# Editing a minibinder against a phage tail component

The target, a Siphovirus-type tail component from Bacilli (possibly a single domain of it): MNEVFFDGMASFGDWGLYLTSLTIDAPKPKEIYVEIPNGDGALDLTEALTGEVHYESRPFEAVFAIKPETYSVDLERWLIGYLNGKQRTIRTKEEPGYYLVGRCATSLKNDGVLAVLTVKATCKPWKYKNDVTAINMTIGASGTLTINLTNERKRVIPTITASAAVTVVFNGQTISVNAGTQRLTNIALSYGDNVMTITGAESTTVLFEYQEGAL

The starting binder, 64 residues long: GRRRVYDPDEGEDFEFDEDDEEVSELYEVYQLLQRSKDVSKESKRSFKKQFREVAEEALLASQQ

Folding the sequences together gives this model.
Amino acid sequence: MNEVFFDGMASFGDWGLYLTSLTIDAPKPKEIYVEIPNGDGALDLTEALTGEVHYESRPFEAVFAIKPETYSVDLERWLIGYLNGKQRTIRTKEEPGYYLVGRCATSLKNDGVLAVLTVKATCKPWKYKNDVTAINMTIGASGTLTINLTNERKRVIPTITASAAVTVVFNGQTISVNAGTQRLTNIALSYGDNVMTITGAESTTVLFEYQEGAL
Amino acid sequence: GRRRVYDPDEGEDFEFDEDDEEVSELYEVYQLLQRSKDVSKESKRSFKKQFREVAEEALLASQQ
């Protein structure tokens, strides 16, 4: 049975709703064009401020049928209370391994034949992986280690937890990483391979944690 | 047994197993959607596609 999960609640399994329509749009890029007087075309400044494309919110809409024997005023009250105006994580079978984060708005109509619940959500533009990516390593006797952190399209700054201070060489920079937990803006992962060299005392552990995202 | 349903978008019939509980519930909902005044043609078409896919998969699984 097709369904949508709103946090821990399943639309069919928990509420008995039948999904009749599901629309998840791509987020629109925030494009910036400036017309060139007496020149050809327009200046495309879309990436000028940050060097990357930024996106508007992602529209989501799910429409559910509710059989008359399933519908009640108590069920309607519960559904509106759980969803309307609330931010929820949204999972679908069509996007396995990912979730959306969106603020939901509901409407319900009942014509005596069946009730129809429409859930619209204004979502963050990224699809987030269900699991936080965690890469744990231990520095050996040589005192140096080369690693590759792979990342999806969303640029991300990992949370780094080190048992003792280490030095990271990444993108031509030498970066000091203190013992403890931190996020360093100079260690930001781009799409694809992110290769770095870590130097420190033998037996030092380093953990990288990051939330990957896709469009 | 098997039951035939006309698919107006494809101009043909398809079958479902009436003894399959899940598929039979989808058929019931499909019939309700056809009678409702609040359901768009898009939603009816989308649900019919879902129903047909589940029905055909269940028939294939029963042929082992």
């Amino acid at each position: 049975m097709n369904e949508v999960f709103f946090d821990g609640m399943a639309s069919f399994g928990d509420w008995g709703l039948y999904l009749t329509s599901l629309t998840i749009d791509a987020p629109k890029p925030k494009e910036i064009y400036v017309e060139i007087p007496n020149g050809d075309g327009a200046l495309d400044l879309t990436e000028a401020l940050t060097g990357e494309v930024h996106y508007e919110s992602r529209p989501f809409e799910a429409v559910f049928a509710i059989k008359p024997e399933t519908y009640s005023v108590d069920l309607e009250r519960w559904l509106i209370g759980y969803l309307n105006g609330k931010q929820r994580t949204i999972r679908t079978k069509e996007e396995p391994g990912y979730y959306l984060v969106g603020r939901c708005a509901t409407s319900l109509k009942n014509d005596g034949v069946l009730a129809v619940l429409t859930v619209k959500a204004t979502c963050k533009p990224w699809k987030y992986k269900n699991d936080v990516t965690a890469i744990n390593m231990t520095i050996g006797a040589s005192g140096t280690l080369t690693i590759n952190l792979t990342n999806e399209r969303k640029r991300v700054i990992p949370t780094i937890t080190a048992s003792a201070a280490v030095t990271v060489v990444f993108n031509g920079q030498t970066i000091s990483v203190n013992a403890g937990t931190q996020r360093l803006t100079n260690i930001a992962l781009s799409y694809g391979d992110n290769v770095m060299t870590i130097t420190g005392a033998e037996s030092t552990t380093v953990l990288f944690e990051y939330q990957e995202g896709a469009l | 047994g098997r039951r035939r349903v006309y698919d107006p978008d494809e101009g043909e019939d398809f079958e479902f197993d009436e003894d399959d509980e899940e598929v039979s519930e989808l058929y019931e909902v499909y019939q309700l959607l056809q009678r409702s005044k609040d359901v768009s043609k898009e939603s009816k078409r989308s649900f019919k596609k879902q129903f047909r896919e589940v029905a055909e998969e269940a028939l294939l699984a029963s042929q082992q």

The target's site includes strand residues Tyr18 to Ser21, Val63, Lys109 and Val116, and loop residues Met1, Asn2, Lys67, Asp111, Val113 and Leu114. The binder faces it with two helices and their connecting loop. Every structure and outcome here comes from a prediction model, and no binding was measured. Each step edits the best design so far, called the incumbent, and is compared with it.

## Leu32Phe

The binder's Leu32, in the first helix, rests against target Val113. What happens when it becomes phenylalanine?

The edit is predicted to destabilize the complex severely, and the binder can no longer be placed reliably. A rigid ring may be too bulky beside this target loop.

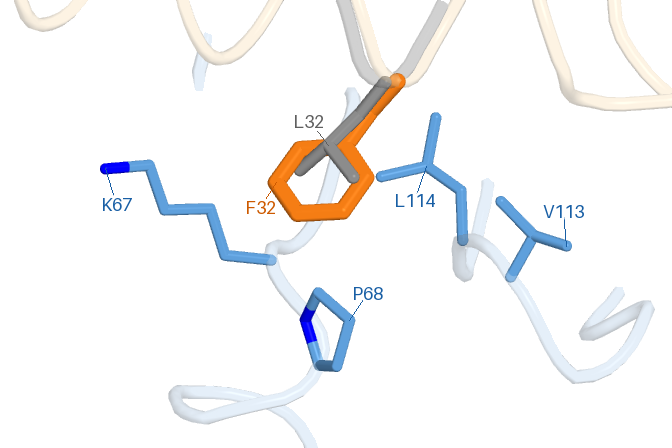
Leu32Phe near target Val113 and Leu114, with the old side chain gray, the new one orange and target residues blue. Only one of the repeated predictions is pictured each time, with dashes for its possible hydrogen bonds; the description keeps to bonds found in a majority of the models.

## Val29Pro, Leu33Pro, Phe47Met and Gln50Ser

Binder Val29 touches target Tyr18 and Lys67, while Leu33 and Phe47 meet target Thr20. Gln50 touches target Asn2 and hydrogen-bonds to the Leu19 backbone. How do two prolines, a methionine and a serine fare here?

They rank far worse, with no dependable docking. Proline lacks the backbone NH that helices rely on, so damage to the first helix is plausible, though no edit is isolated.

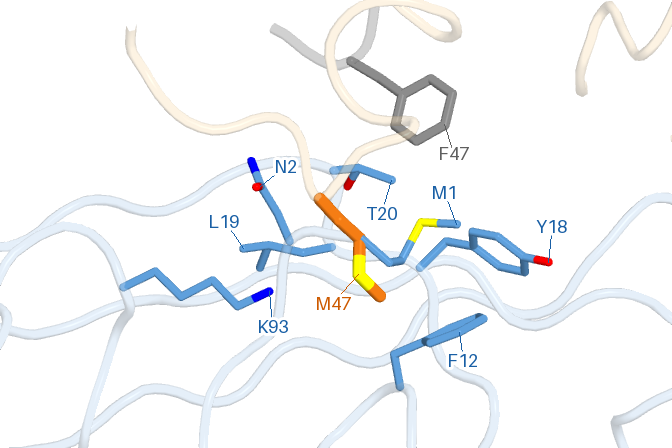
Phe47Met, laid onto the incumbent's pose, near target Tyr18, Leu19 and Thr20.

## Leu26Phe and Ser36Asn

Binder Leu26 lies against target Met1 and Tyr18. In the loop, Ser36 hydrogen-bonds to target Asp111 and touches Leu114. What comes of enlarging both?

The pair ranks worse. Phe26 keeps only Met1 and Asn36 only its hydrogen bond, while binder Lys37 and Asp38 lose contact with Asp111. Despite new hydrophobic contacts nearby, the loop may sit less well.

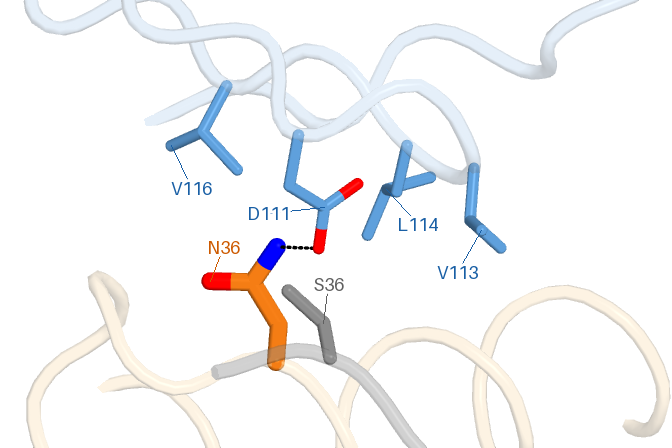
Ser36Asn beside target Asp111, Val113, Leu114 and Val116.

## Phe47Tyr

Phe47, in the binder's second helix, leans on target Thr20. What does an added hydroxyl do?

It is predicted to destabilize the complex. The ring still meets Thr20, but binder Gln50 loses target Asn2 and its bond to the Leu19 backbone. Accommodating the hydroxyl may nudge the helix along the strand.

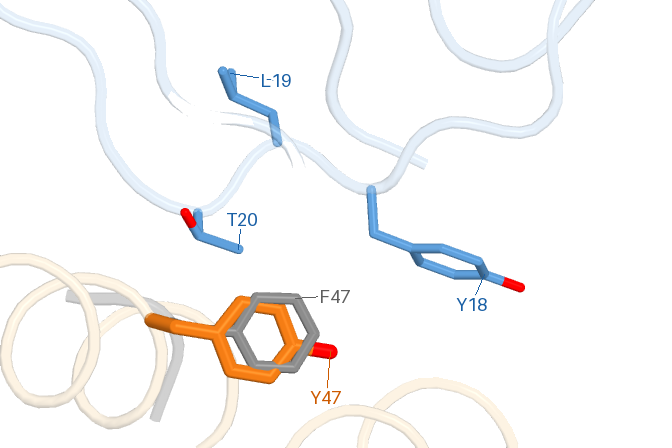
Phe47Tyr with target Tyr18, Leu19 and Thr20.

## Glu22Pro, Glu25Arg, Ser46Gly and Gln50Met

All four original binder residues make hydrogen bonds: Glu25 to target Tyr18, and Glu22, Ser46 and Gln50 to the target backbone at Met1, Thr20 and Leu19, respectively. Where does replacing them leave the design?

It ranks much worse, and its position on the target becomes uncertain. Proline, glycine and methionine side chains cannot reproduce those bonds, a likely part of the cost.

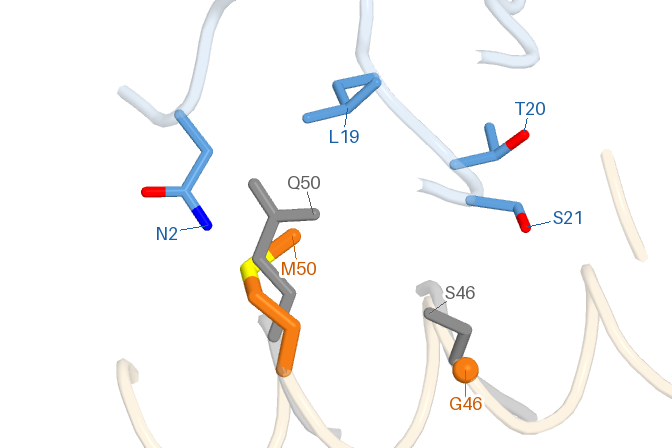
Gln50Met and Ser46Gly near target Asn2, Leu19, Thr20 and Ser21.

## Leu33His and Arg35Lys

In the binder's first helix, Leu33 contacts target Thr20 and Arg35 grazes Val113. How do histidine and lysine compare?

Together they rank worse. His33 touches target Thr20 and Leu114, and Lys35 remains marginal. Binder Ser46 loses its bond to the Thr20 backbone, and Gln50 moves there from Asn2 and Leu19. The polar ring may disturb this network, but its effect is not isolated.

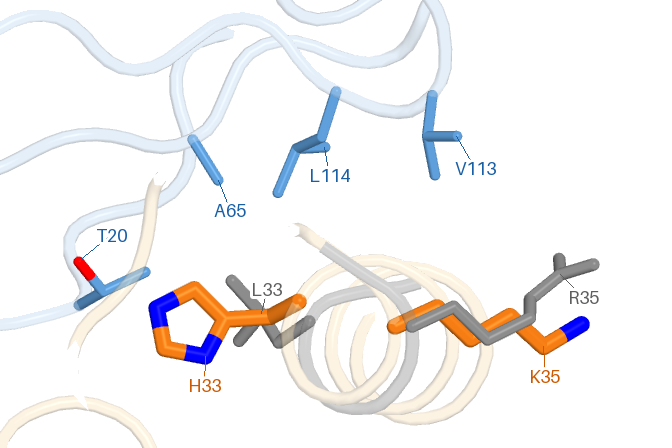
Leu33His and Arg35Lys with target Thr20, Ala65, Val113 and Leu114.

## Glu25Gly, Val29Leu, Leu32Ile and Asp38Gln

Binder Glu25 and Val29 meet target Tyr18, with Val29 also on Lys67. Leu32 touches target Val113, and Asp38 lies by Lys109 and the like-charged Asp111. What is their combined replacement worth?

A large destabilization is predicted, leaving no trustworthy arrangement. Any relief from removing the charge at 38 may be outweighed by a floppier, reshaped first helix.

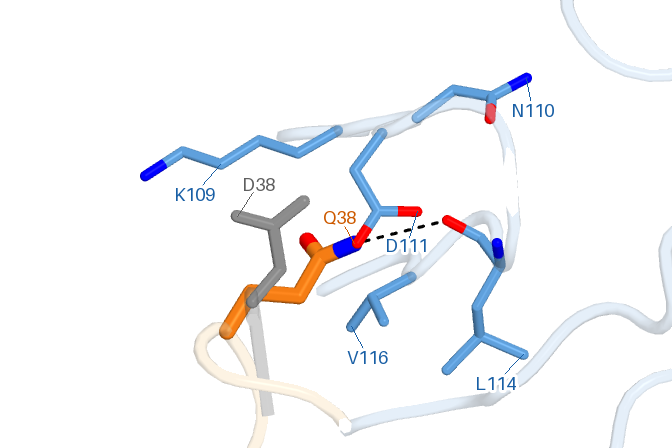
Asp38Gln among target Lys109, Asn110, Asp111, Leu114 and Val116.

## Ser43Asp

Ser43, in the binder's second helix, only brushes target Thr20, Ser21 and Val63. What does aspartate make of this spot?

This edit is predicted to stabilize the complex, and the variant becomes the incumbent. Asp43 hydrogen-bonds to Ser21 and contacts Val63. Binder Ser46 also reaches Ser21, and Phe47 gains a backbone bond with Thr20. The longer side chain, a good hydrogen-bond acceptor, probably helps seat the helix.

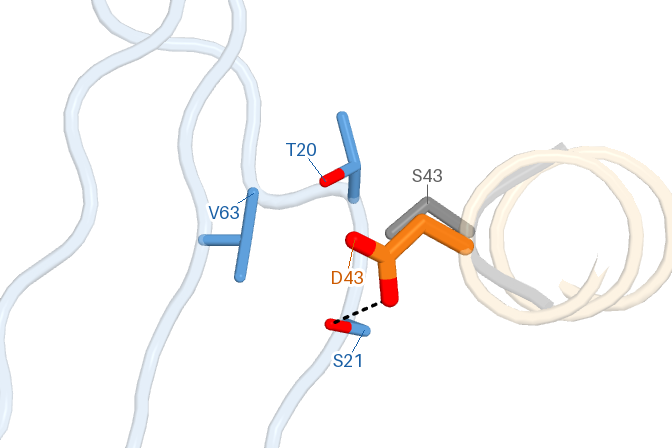
Ser43Asp with target Thr20, Ser21 and Val63.

## Arg35Met and Asp43Asn

Binder Arg35 now lies against target Val113, while Asp43 holds Ser21 and Val63. What follows when both lose their charge?

The variant ranks worse. Met35 keeps Val113, but Asn43 bonds to target Thr20 instead, and the contacts recently gained by binder Ser46 and Phe47 disappear. This suggests that the carboxylate matters, although Arg35Met could contribute.

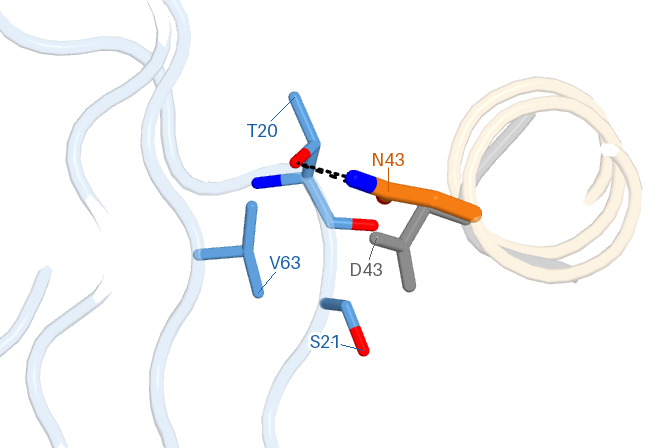
Asp43Asn beside target Thr20, Ser21 and Val63.

## Glu25Pro and Phe47Val

Binder Glu25 now skims target Met1, Phe12 and Tyr18, and Phe47 engages Thr20 through both packing and a backbone bond. How do proline and valine serve?

They rank far worse, and the model settles on no convincing complex. Both residues favor helices less than those they replace, and valine also leaves space where the ring was.

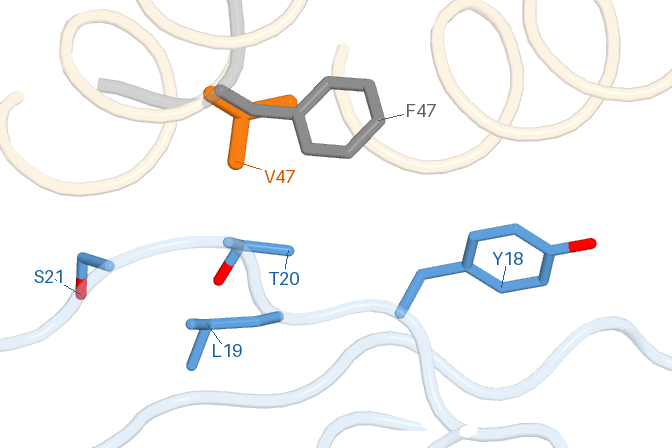
Phe47Val, overlaid on the incumbent's pose, near target Tyr18 to Ser21.

## Leu33Met and Asp38Leu

Binder Leu33 touches target Thr20 and Leu114. Asp38 still sits by target Lys109 and close to the negative Asp111. What do methionine and leucine bring?

The pair ranks better and is carried forward. Met33 retains Thr20, while Leu38 spreads across target Lys109, Asn110, Asp111 and Val116. Some second-helix contacts recede. Trading charge repulsion for nonpolar packing is a likely benefit, though the two edits share the credit.

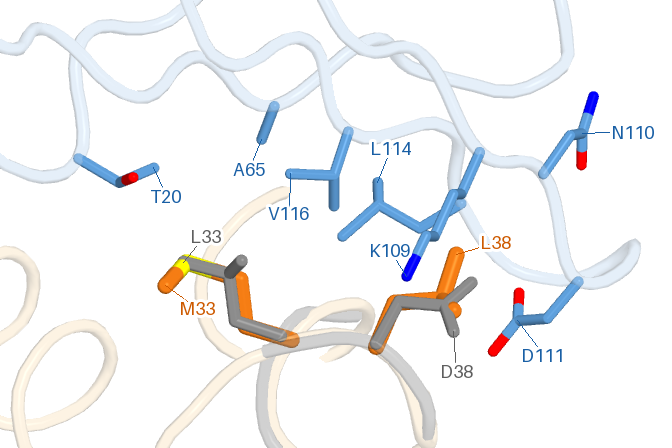
Asp38Leu and Leu33Met with target Thr20, Lys109, Asn110, Asp111 and Val116.

## Val29Leu, Leu32Arg, Ser36Gly and Leu38Ala

Binder Val29 meets target Tyr18 and Lys67, and Leu32 now meets Leu114. Ser36 engages target Asp111, Val113 and Leu114, while Leu38 covers Lys109 to Asp111 and Val116. How does this set fare?

It is predicted to destabilize the complex greatly, with no credible placement. Trimming two loop side chains while putting a charge beside Leu114 probably undermines this end of the interface.

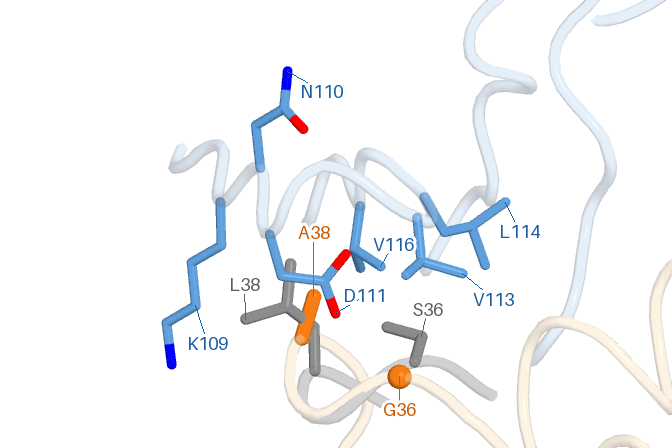
Leu38Ala and Ser36Gly near target Lys109, Asp111, Val113, Leu114 and Val116.

## Leu26Ala, Leu38Ala, Ser46Glu and Phe47Trp

Binder Leu26 touches target Met1 and Tyr18, Leu38 covers the patch around Val116, and Ser46 and Phe47 engage Thr20. What if the first two shrink and the other two grow?

The result ranks far worse. Ala26 scarcely reaches Met1, Ala38 loses target Lys109 and Asn110, and Glu46 drops the backbone bond. Trp47 touches more of the strand, but binder Gln50 loses target Asn2 and Leu19. The larger ring apparently cannot compensate.

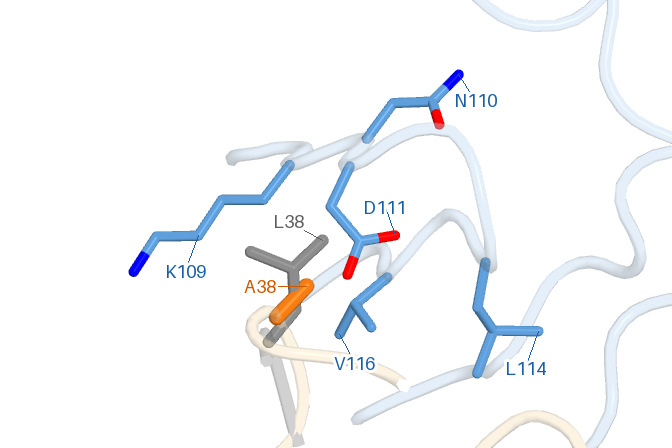
Leu38Ala with target Lys109, Asn110, Asp111 and Val116.

## Glu28Asp and Asp43Ala

Binder Glu28 forms a salt bridge with target Lys67, near the like-charged Glu69, and Asp43 bonds to target Ser21. What does shortening both do?

Destabilization is predicted. Asp28 makes only glancing contact with Lys67, and Ala43 offers Ser21 no hydrogen bond. Either loss could explain it, and Asp28 suggests that keeping a charge is not enough without the reach.

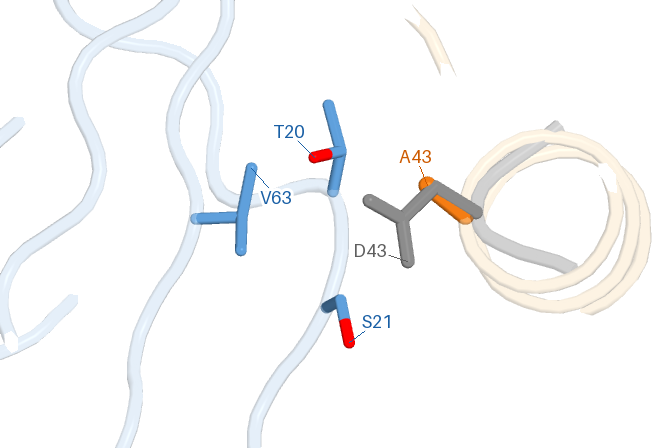
Asp43Ala near target Thr20, Ser21 and Val63.

## Ser62Ala

Ser62, late in the binder's second helix, has no lasting target contact. Does alanine make a difference?

The variant ranks about the same, so the incumbent stays. Ala62 is likewise off the interface, which fits the neutral result.

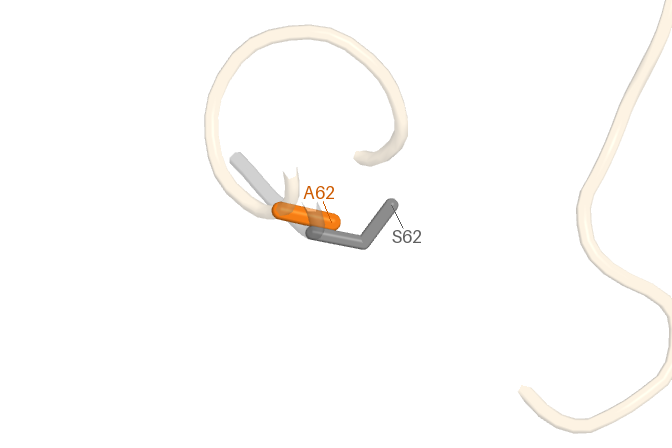
Ser62Ala, with no target residue close enough to draw.

## Leu26Met, Tyr30Phe, Glu42Phe and Ser62Ala

Binder Leu26 contacts target Met1 and Tyr18, whereas Tyr30, Glu42 and Ser62 have no persistent target partner. How does the design respond to these four edits?

They are predicted to stabilize the complex and are kept. Met26 touches only Met1, and Phe30 and Ala62 remain off the interface. Phe42 reaches target Ser21, and binder Asp43, Ser46 and Phe47 regain their earlier contacts, although Glu25 loses its Tyr18 bond and Gln50 its packing against Asn2. A better-seated second helix may be the reason. Ser62Ala alone was neutral, and the other three cannot be separated.

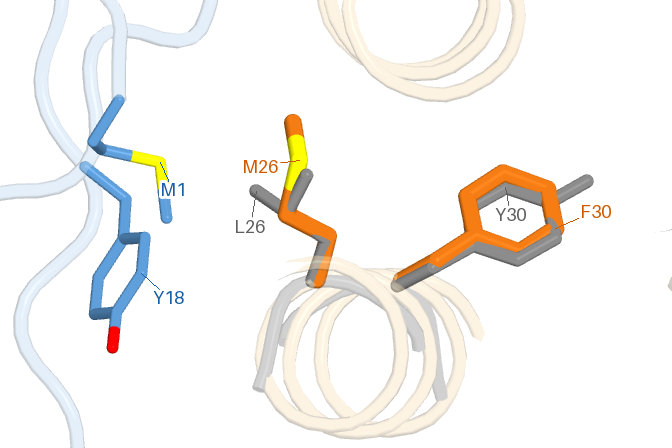
Leu26Met and Tyr30Phe near target Met1 and Tyr18.

## What this target asks of a binder

The best design carries Leu26Met, Tyr30Phe, Leu33Met, Asp38Leu, Glu42Phe, Ser43Asp and Ser62Ala. It ranks far better than the start, with a confidently predicted interface.

Its sequence: GRRRVYDPDEGEDFEFDEDDEEVSEMYEVFQLMQRSKLVSKFDKRSFKKQFREVAEEALLAAQQ

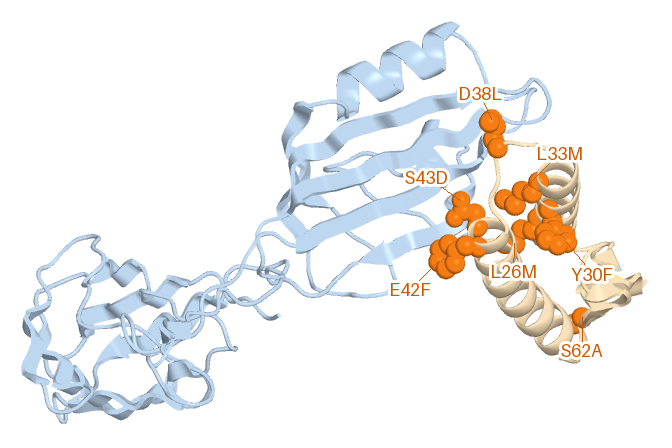
The final complex, with the target pale blue, the binder pale orange and side chains that differ from the start as orange spheres.

Along the target's Leu19 to Ser21 strand, the predictions favor hydrogen-bonding side chains on the binder's second helix: aspartate at 43, serine at 46 and glutamine at 50. Phenylalanine suits position 47 better than tyrosine, and another at 42 accompanies an improvement.

Around target Asp111, Leu114 and Val116, they favor leucine at binder positions 32 and 38 and a small hydrogen-bonding serine at 36. The first helix also contributes Glu22 and Met26 at target Met1, Val29 at Tyr18, Met33 at Thr20, and Glu28, long enough to pair with Lys67.

The predictions argue against a bulky ring at binder position 32. Less firmly, since these edits came in groups, they disfavor prolines or glycines in the helices, an acid at 38 facing target Asp111, and shortening side chains that already reach a partner.